A methionine at the start of a helix is the most distinctive residue of this site on an SRPBCC family protein from Paracoccaceae, touched by both the heavy and light chains of the antibody Fv examined here. The site continues along that largely nonpolar helix and takes in neighbouring loops and a strand region bearing tryptophan, arginine and glutamate side chains.

Target sequence: MRIETTRDFQRPRARVLAAFRDPGRFSEVMQKFGIASRLAHTQPVPRWDCAVTWRNEPRQFTARLEEVTENEAMHLDVASTLASAGIALDFYDLPDGGCRVIARADVTAHTMMAKLALQSLRLVRGKAEGQLNRMIHAFGRPKV

Starting Fv: VH: QVQLQESGPGLVKPSETLSLTCTVSGFSPILYFFHWVRQAPGKGLEWLGVITTFGVTDYNTPFTSRLTISVDTSKNQFSLKLSSVTAADTAVYYCARYDEFFSPHWGQGTLVTVSS VL: EIVLTQSPDFQSVTPKEKVTITCRASQSVGSFLHWYQQKPDQSPKLLIKHASTLVSGIPSRFSGSGSGTDFTLTINSLEAEDAATYYCQQIDGSPWTFGQGTKLEIK

This is the structural model for those sequences.
């Protein structure tokens, strides 16, 4: 399943990139969305062990963020036993001095039930795109 | 707590359609997976198919031409129709709610005998 | 279709002994394998989910191990109440399939 969202910031691209590079920002965003996270290591790229409680059962996944083109593009890899996602992030300058982030996620099911779930969720893909947009906003926003 | 109960005729004539209903307590409008599984007398377990809350189905290959699974969320029910039955379709039929996120909840099972 | 082959088909066991039941998949199912216990005239009861996770309320004498194609259910110190038929089930691919079952009896 493929989803895409675009988010514009009233901040220069360098400032938005710096926010995405900060491992503390990842933890802050995960906490906002009710996801436990622990930074496992920063080399060769940052990696987090994550968990969310879903209907009284823990669900575990890993996240890995790599800057694949310096100052231009990042890739977030999310992996679990049920499904995985690759999220491409592209960062553009805006004429007004702001920054546009385009996020493209490709979700792959690893089991029959995850495939049926993705097929069922196509009816509500707009909600998934909205959630991705809110996460990108939380990542790139200024610190208070 | 979720409870599942099978209902339907216990005796079906050969060549007719076997029809069963599973009533689910606490049926909610979120993504769930509802299954039919059967067990012939003295035999092992056989998965027949699955339906999601939103009507997406998947059937075991031998049954694709004879099996229909449907869901009615307004009645908290999902159902099984198996056409053109023979004595080989005599089994205990179980309904279940089961997925990768929830432990399985099984009905008690209902015996269906195919006999003239 | 993923075929699951259990071994042995039948075993007669003395109480308090360790019992090992194997399940072999015809292709990798990762960790997407469950173990069930079924007693006569009852629905199947889940013991182990995802190869090795003990289900809440199941006695700690039950354990599961393995990944990929080779899986093991172990009963440490068999109890008389453990006399039943045991099934493995893969939940990785369609169709879902069960092993043929292993019947345990008490000597």
């Amino acid at each position: 399943m493929r989803i895409e969202t675009t988010r514009d910031f009233q901040r220069p691209r360098a400032r938005v990139l710096a926010a995405f590079r900060d491992p503390g920002r990842f933890s802050e965003v995960m906490q906002k969305f009710g996801i436990a996270s622990r930074l496992a290591h920063t080399q060769p790229v940052p990696r987090w062990d994550c968990a969310v409680t879903w209907r009284n059962e823990p669900r575990q996944f890993t996240a890995r963020l790599e800057e694949v083109t310096e100052n231009e593009a990042m890739h977030l890899d999310v992996a679990s036993t049920l499904a995985s996602a690759g999220i491409a992030l592209d960062f553009y300058d805006l004429p007004d001095g702001g920054c546009r982030v385009i996020a493209r996620a490709d979700v792959t099911a690893h089991t029959m039930m995850a495939k049926l779930a993705l097929q069922s969720l196509r009816l509500v893909r707009g909600k998934a795109e909205g959630q991705l947009n809110r996460m990108i906003h939380a990542f790139g926003r200024p610190k208070v | 707590q979720v409870q599942l109960q099978e209902s339907g005729p216990g005796l079906v004539k050969p060549s007719e359609t076997l029809s069963l209903t599973c009533t689910v307590s606490g049926f909610s409008p979120i993504l769930y997976f509802f299954h039919w599984v059967r067990q012939a007398p003295g035999k092992g377990l056989e998965w027949l198919g699955v339906i999601t809350t939103f009507g997406v189905t998947d059937y075991n290959t031998p049954f694709t031409s004879r099996l229909t699974i449907s869901v009615d969320t307004s009645k908290n029910q999902f159902s099984l129709k198996l056409s053109s039955v023979t004595a080989a379709d005599t089994a205990v039929y179980y309904c279940a709610r089961y997925d990768e996120f929830f432990s399985p909840h099984w009905g008690q099972g209902t015996l269906v005998t195919v006999s003239s | 279709e993923i075929v699951l082959t259990q071994s042995p088909d039948f075993q007669s066991v003395t109480p308090k002994e360790k019992v090992t039941i194997t399940c072999r998949a015809s292709q990798s199912v990762g960790s997407f394998l469950h173990w069930y216990q079924q007693k006569p005239d009852q629905s199947p009861k889940l013991l182990i989910k995802h190869a090795s996770t003990l289900v809440s309320g199941i006695p700690s004498r039950f354990s599961g191990s393995g990944s990929g194609t080779d899986f093991t259910l172990t009963i440490n110190s068999l109890e008389a109440e453990d006399a039943a038929t045991y099934y493995c089930q893969q939940i990785d691919g369609s169709p879902w399939t069960f092993g043929q079952g292993t019947k345990l009896e008490i000597k």

All structures and outcomes described here are computed predictions, and none is an experimental measurement. Residues are numbered sequentially along each chain, without an antibody numbering scheme. Each mutant is compared with the parent sequence, meaning the best design up to that point.

As long as heavy-chain I30D is included, the binder is predicted to fall far short of the parent sequence. The isoleucine, in CDR-H1, rests against target R55, whereas the aspartate mutant cannot be placed reliably on the target. Although a carboxylate might seem a natural partner for arginine, the result suggests that this position is better served by a nonpolar side chain, which is cheaper to withdraw from water. The edit is dropped.

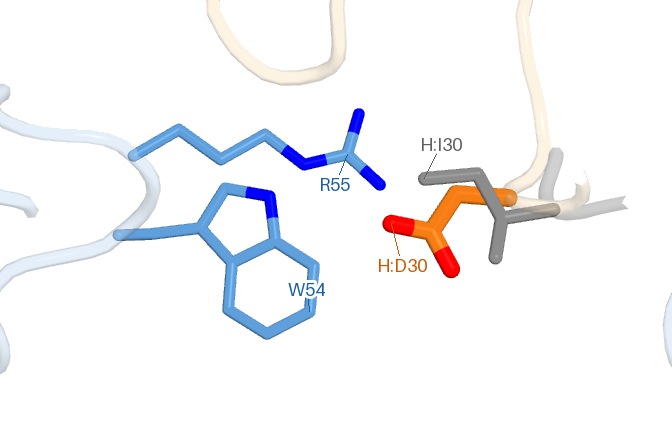
Heavy-chain I30D is laid onto the parent pose near target W54 and R55, with the old side chain in gray, the new one in orange and target residues in blue. In every panel, a dashed line is a polar contact in that particular model; a bond that most other predictions lack is treated as absent in the text.

Heavy-chain F33E is predicted to be highly detrimental to binding. In the parent sequence, this CDR-H1 phenylalanine lies against M113, L116 and A117 of the target helix. With glutamate, no dependable complex emerges, plausibly because a charge replaces an aromatic ring on a surface that offers it no polar side chain as a partner. Phenylalanine stays.

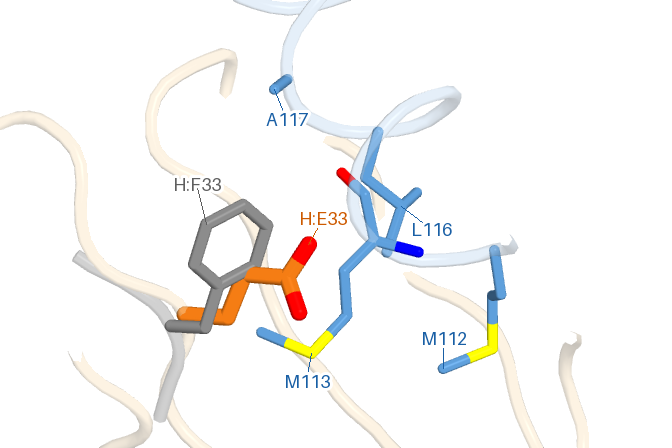
Heavy-chain F33E is superimposed on the parent pose beside target M112, M113, L116 and A117.

For heavy-chain Y32I, the model expects binding to hold. The CDR-H1 tyrosine leans on target R55, while isoleucine finds no lasting partner, and heavy-chain F101 also loses its contact with target W54. Neither contact appears essential in this setting, but the mutant offers no advantage and is not kept.

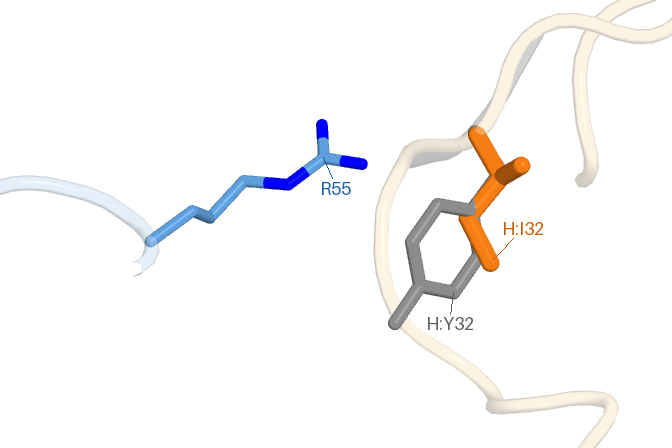
Heavy-chain Y32I is shown with target R55.

With light-chain D92L included, the binder is predicted to outbind the parent sequence. Both residues at this CDR-L3 position form a main-chain hydrogen bond with the backbone of target M112, but leucine also packs against target T111. The gain probably comes from adding nonpolar contact beside an existing hydrogen bond, perhaps helped by removing a charge from the interface. The edit is carried forward.

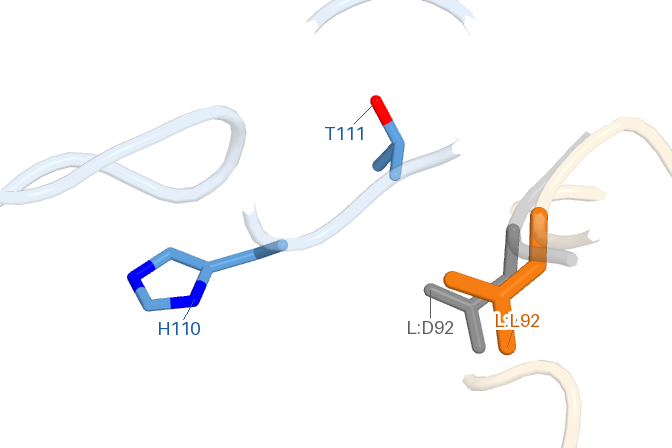
Light-chain D92L is shown with target H110 and T111.

The pairing of heavy-chain L31Q and T52Y is likely, by prediction, to be very damaging to binding. In CDR-H1, L31 contacts target A117 and hydrogen bonds through its backbone to target R55, while T52 in CDR-H2 hydrogen bonds to target S120. The mutant has no trustworthy bound arrangement. Added polarity at the first position or added bulk at the second could be responsible, and this pair alone cannot distinguish them. Neither edit is retained.

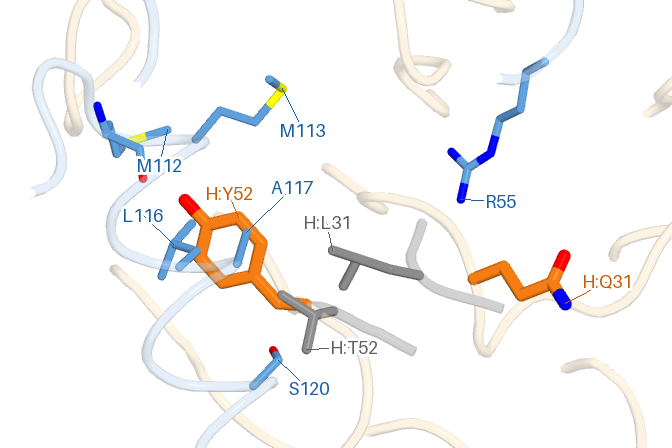
Heavy-chain L31Q and T52Y are laid onto the parent pose with target R55, M112, M113, L116, A117 and S120.

For heavy-chain S103N together with light-chain I91S, the model expects binding to rise. Neither original residue touches the target consistently. The new CDR-H3 asparagine hydrogen bonds to target E57, and the CDR-L3 serine grazes target T111 and M112, while heavy-chain Y32 loses contact with target R55. The longer reach of the amide is an attractive explanation, but the smaller light-chain residue could also let the loops settle differently, so the credit belongs to the pair. Both edits join the parent sequence.

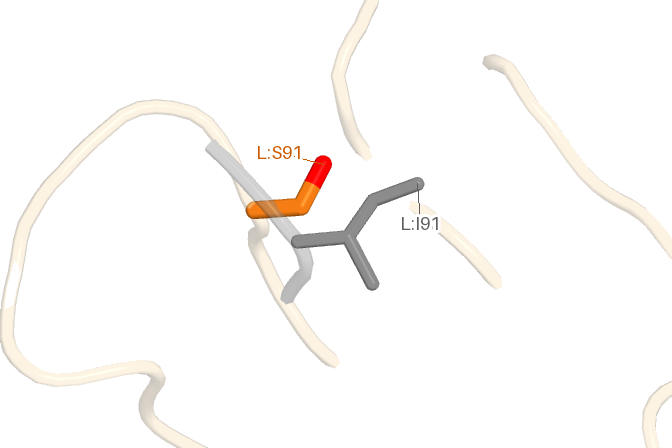
Light-chain I91S is shown in close-up, with no target residue near enough to be drawn.

As long as light-chain W96L is included, the binder is expected to track the parent sequence closely. The CDR-L3 tryptophan contacts target M112 and M113, whereas leucine reaches only M112. Elsewhere, heavy-chain D58 replaces heavy-chain V50 against target L116, and heavy-chain F101 parts from target R55. A smaller hydrophobic residue seems adequate here, though no better, and tryptophan remains.

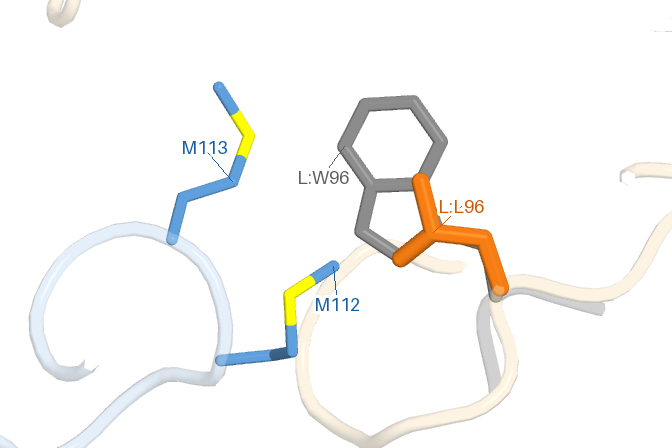
Light-chain W96L is shown with target M112 and M113.

Heavy-chain T52Y on its own is predicted to be strongly detrimental to binding. Threonine sits against target L116 and hydrogen bonds to target S120, and with tyrosine the model cannot settle on a complex. The ring probably needs more room than the helix leaves, and its hydroxyl lies too far out to stand in for that of threonine. This edit, again discarded, could account for the earlier loss alongside heavy-chain L31Q, whose own effect remains unknown.

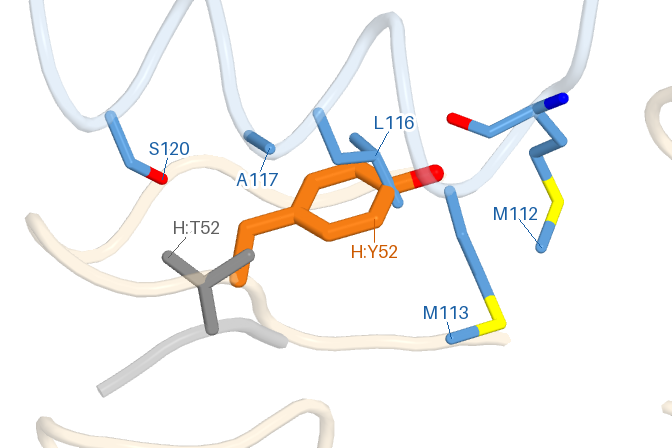
Heavy-chain T52Y is superimposed on the parent pose among target M112, M113, L116, A117 and S120.

For heavy-chain F33W, the model expects little change in binding. Tryptophan preserves the contacts of phenylalanine with target M113 and L116, reaches target A117 and donates a hydrogen bond to the M113 backbone. Heavy-chain V50 also gains contact with target M112, and heavy-chain D58 with target L116. The contacts do not explain why this richer interface brings no benefit, and the parent sequence stands.

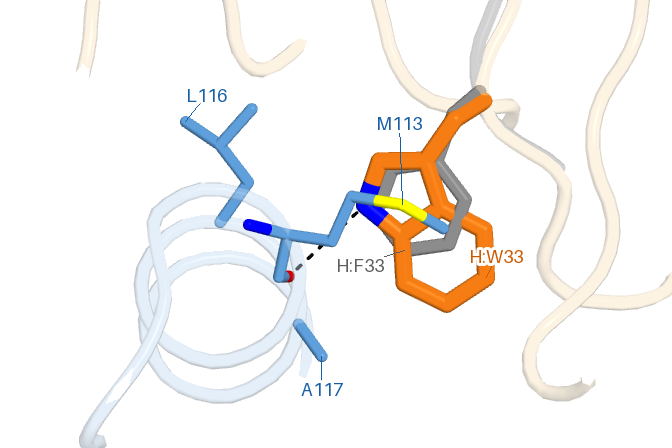
Heavy-chain F33W is shown with target M113, L116 and A117.

With light-chain S94M included, the binder is predicted to underperform the parent sequence. Serine and methionine at this CDR-L3 position both lie against target M112, so no lost contact accounts for the decline. The longer, more flexible side chain may be costly to accommodate when it gains no new partner. Serine is kept.

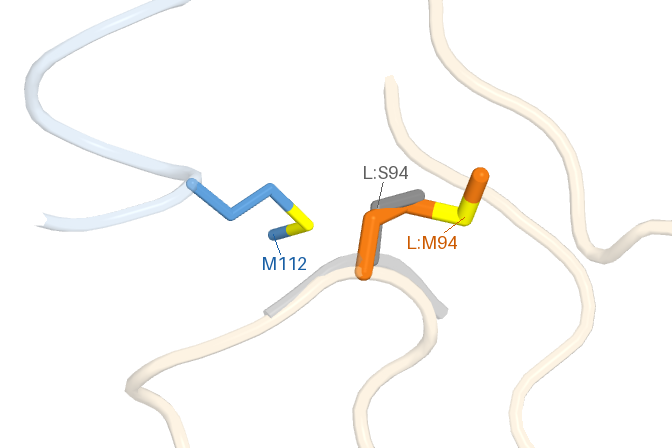
Light-chain S94M is shown with target M112.

Heavy-chain I30L is likely to be neutral for predicted binding. Isoleucine only brushes target R55 in the current parent sequence, and leucine meets it more fully. The backbone of heavy-chain L31 gains a hydrogen bond to that arginine, while heavy-chain F101 loses contact with it. Set beside the aspartate mutant, this suggests that aliphatic character matters more than the pattern of branching. The edit is not adopted.

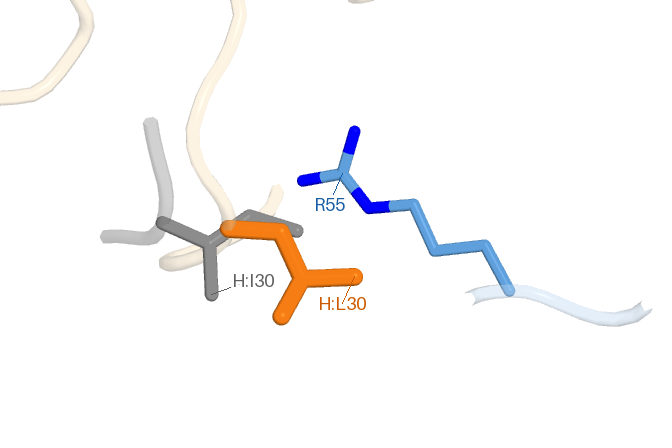
Heavy-chain I30L is shown with target R55.

For heavy-chain F33Y, the model expects binding to stay level. Like phenylalanine, tyrosine covers target M113 and L116, and it adds a hydrogen bond to the M113 backbone. As with tryptophan, that bond may do little more than repay the cost of shedding water. An aromatic face on the helix appears to be the useful feature, and phenylalanine stays in place.

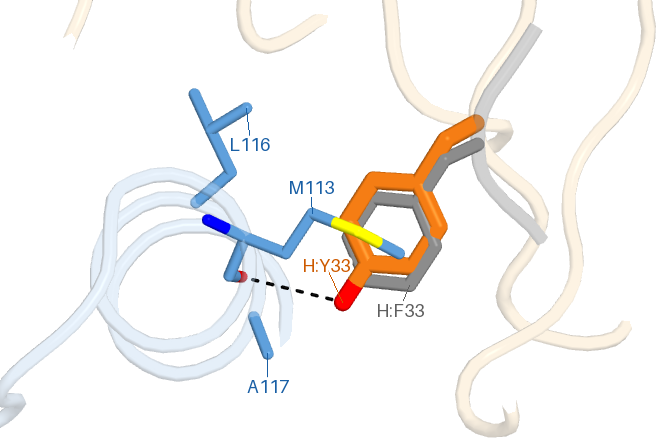
Heavy-chain F33Y is shown with target M113, L116 and A117.

As long as heavy-chain T57Y is included, the binder is expected to perform much like the parent sequence. Either residue at this CDR-H2 position makes only glancing contact with target L116, although neighbouring heavy-chain V56 comes to rest on that leucine in the mutant. The position seems peripheral enough to accept a large ring without profiting from it. Threonine is retained.

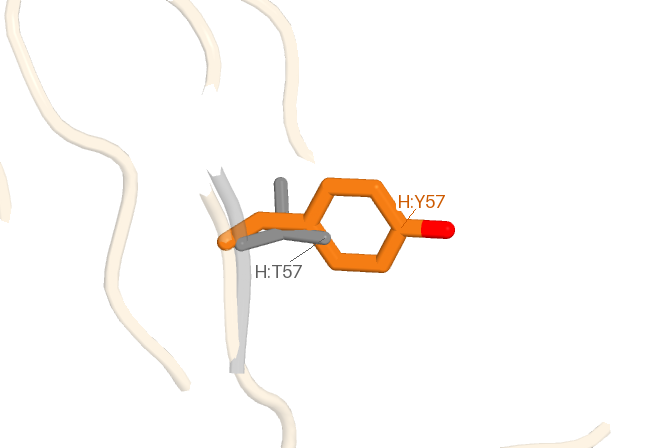
Heavy-chain T57Y is shown in close-up, with no target residue within drawing range.

Heavy-chain T52W is predicted to be severely detrimental to binding. The edit removes the threonine that contacts target L116 and hydrogen bonds to target S120, and no credible binding geometry is found for the mutant. Agreement with the tyrosine result supports the inference that a large ring does not fit this close to the helix. The edit is rejected.

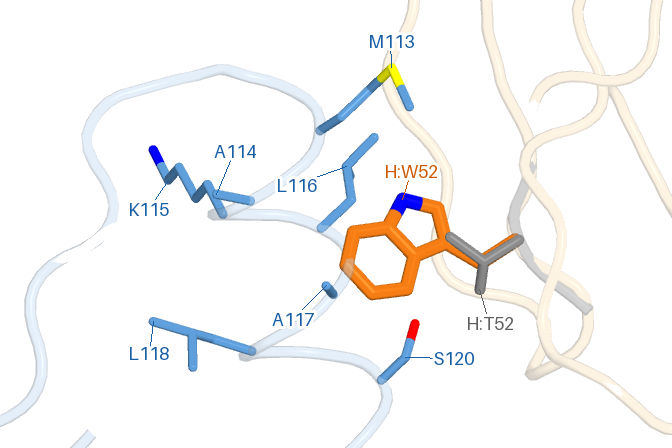
Heavy-chain T52W is laid onto the parent pose beside target residues including M113, L116, A117 and S120.

For heavy-chain V50W, the model expects binding to fall sharply. This CDR-H2 valine contacts target L116, whereas the placement of the tryptophan mutant is too uncertain to assign contacts. Since both side chains are hydrophobic, size is the likelier problem, with the indole crowding either the helix or adjacent antibody residues. Valine remains.

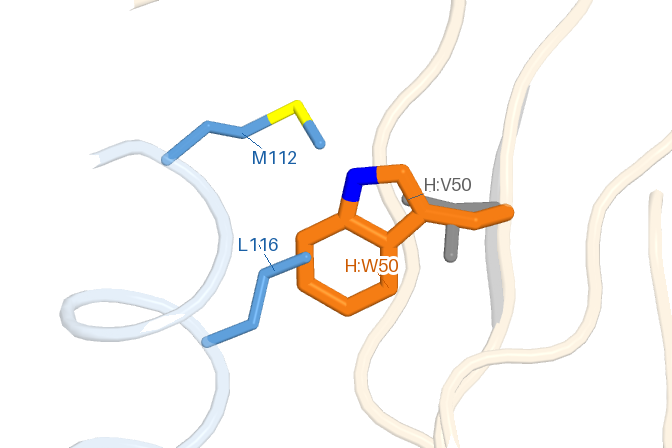
Heavy-chain V50W is superimposed on the parent pose near target M112 and L116.

With heavy-chain N103Y and light-chain F32Q included, the binder is predicted to stay close to the parent sequence. Tyrosine gives up the hydrogen bond to target E57 and makes no persistent contact. In CDR-L1, glutamine keeps the contact of phenylalanine with target T111 but loses those with target T81 and L82. These interactions may be dispensable, or the edits may offset each other in ways the contacts do not reveal. The result cautions against crediting the earlier gain to the asparagine alone, and neither edit is taken up.

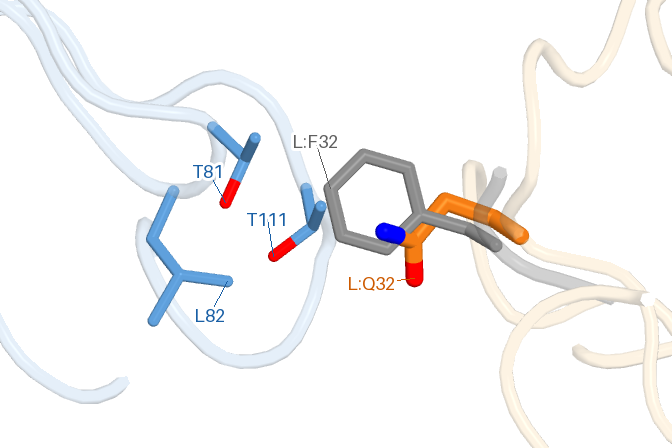
Light-chain F32Q is shown with target T81, L82 and T111.

Heavy-chain F101N is predicted to be beneficial for binding relative to the parent sequence. The CDR-H3 phenylalanine lies across target W54, R55, E57 and R59. Asparagine keeps the E57 contact and hydrogen bonds to R59 and the W54 backbone, while the backbone of heavy-chain L31 gains a hydrogen bond to target R55. A compact amide, able both to donate and to accept, probably suits this charged strand region better than a nonpolar ring does. The edit is kept.

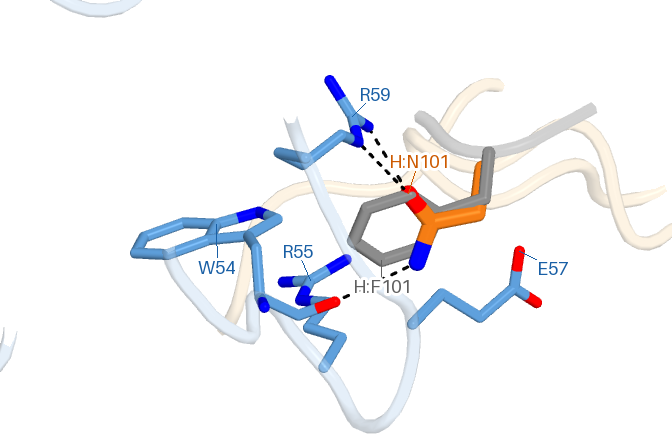
Heavy-chain F101N is shown with target W54, R55, E57 and R59.

The best design of the series combines heavy-chain F101N and S103N with light-chain I91S and D92L. It is predicted to bind far better than the starting Fv, and its interface is modelled with confidence.

Final Fv: VH: QVQLQESGPGLVKPSETLSLTCTVSGFSPILYFFHWVRQAPGKGLEWLGVITTFGVTDYNTPFTSRLTISVDTSKNQFSLKLSSVTAADTAVYYCARYDENFNPHWGQGTLVTVSS VL: EIVLTQSPDFQSVTPKEKVTITCRASQSVGSFLHWYQQKPDQSPKLLIKHASTLVSGIPSRFSGSGSGTDFTLTINSLEAEDAATYYCQQSLGSPWTFGQGTKLEIK

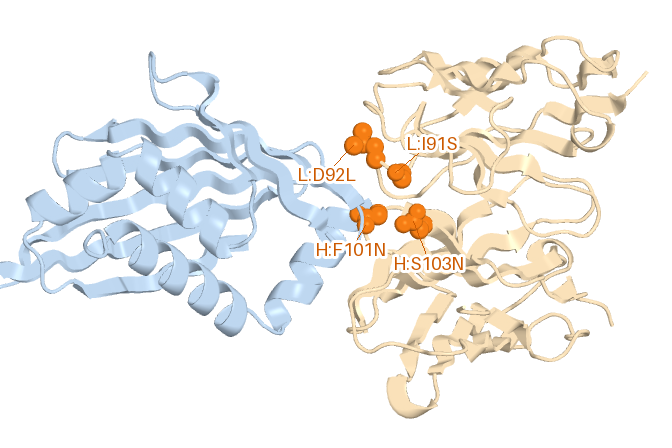
The whole final complex is shown with the target in pale blue, the binder in pale orange and the side chains that differ from the start as orange spheres.

Along the target helix, the predictions favor close, mostly nonpolar packing. Heavy-chain position 33 takes an aromatic ring against target M113 and L116, with phenylalanine, tyrosine and tryptophan serving about equally. Heavy-chain positions 50 and 52 fare best with the compact valine and threonine, the latter hydrogen bonding to target S120. Around target T111 and M112, the favored light-chain residues are leucine at 92, serine at 94 and a hydrophobic side chain at 96.

At the target's strand region, the predictions favor polar partners, particularly asparagine at heavy-chain 101. In the final model, heavy-chain E100 forms a salt bridge with target R55 and light-chain K49 forms one with target E57, although neither is tested by an edit. Heavy-chain N103 also reaches that glutamate, but its benefit is seen only together with light-chain S91. Nearby heavy-chain position 30 is best left aliphatic. The changes to avoid, on these predictions, are acidic residues at heavy-chain 30 and 33, bulky aromatics at heavy-chain 50 and 52, and methionine at light-chain 94.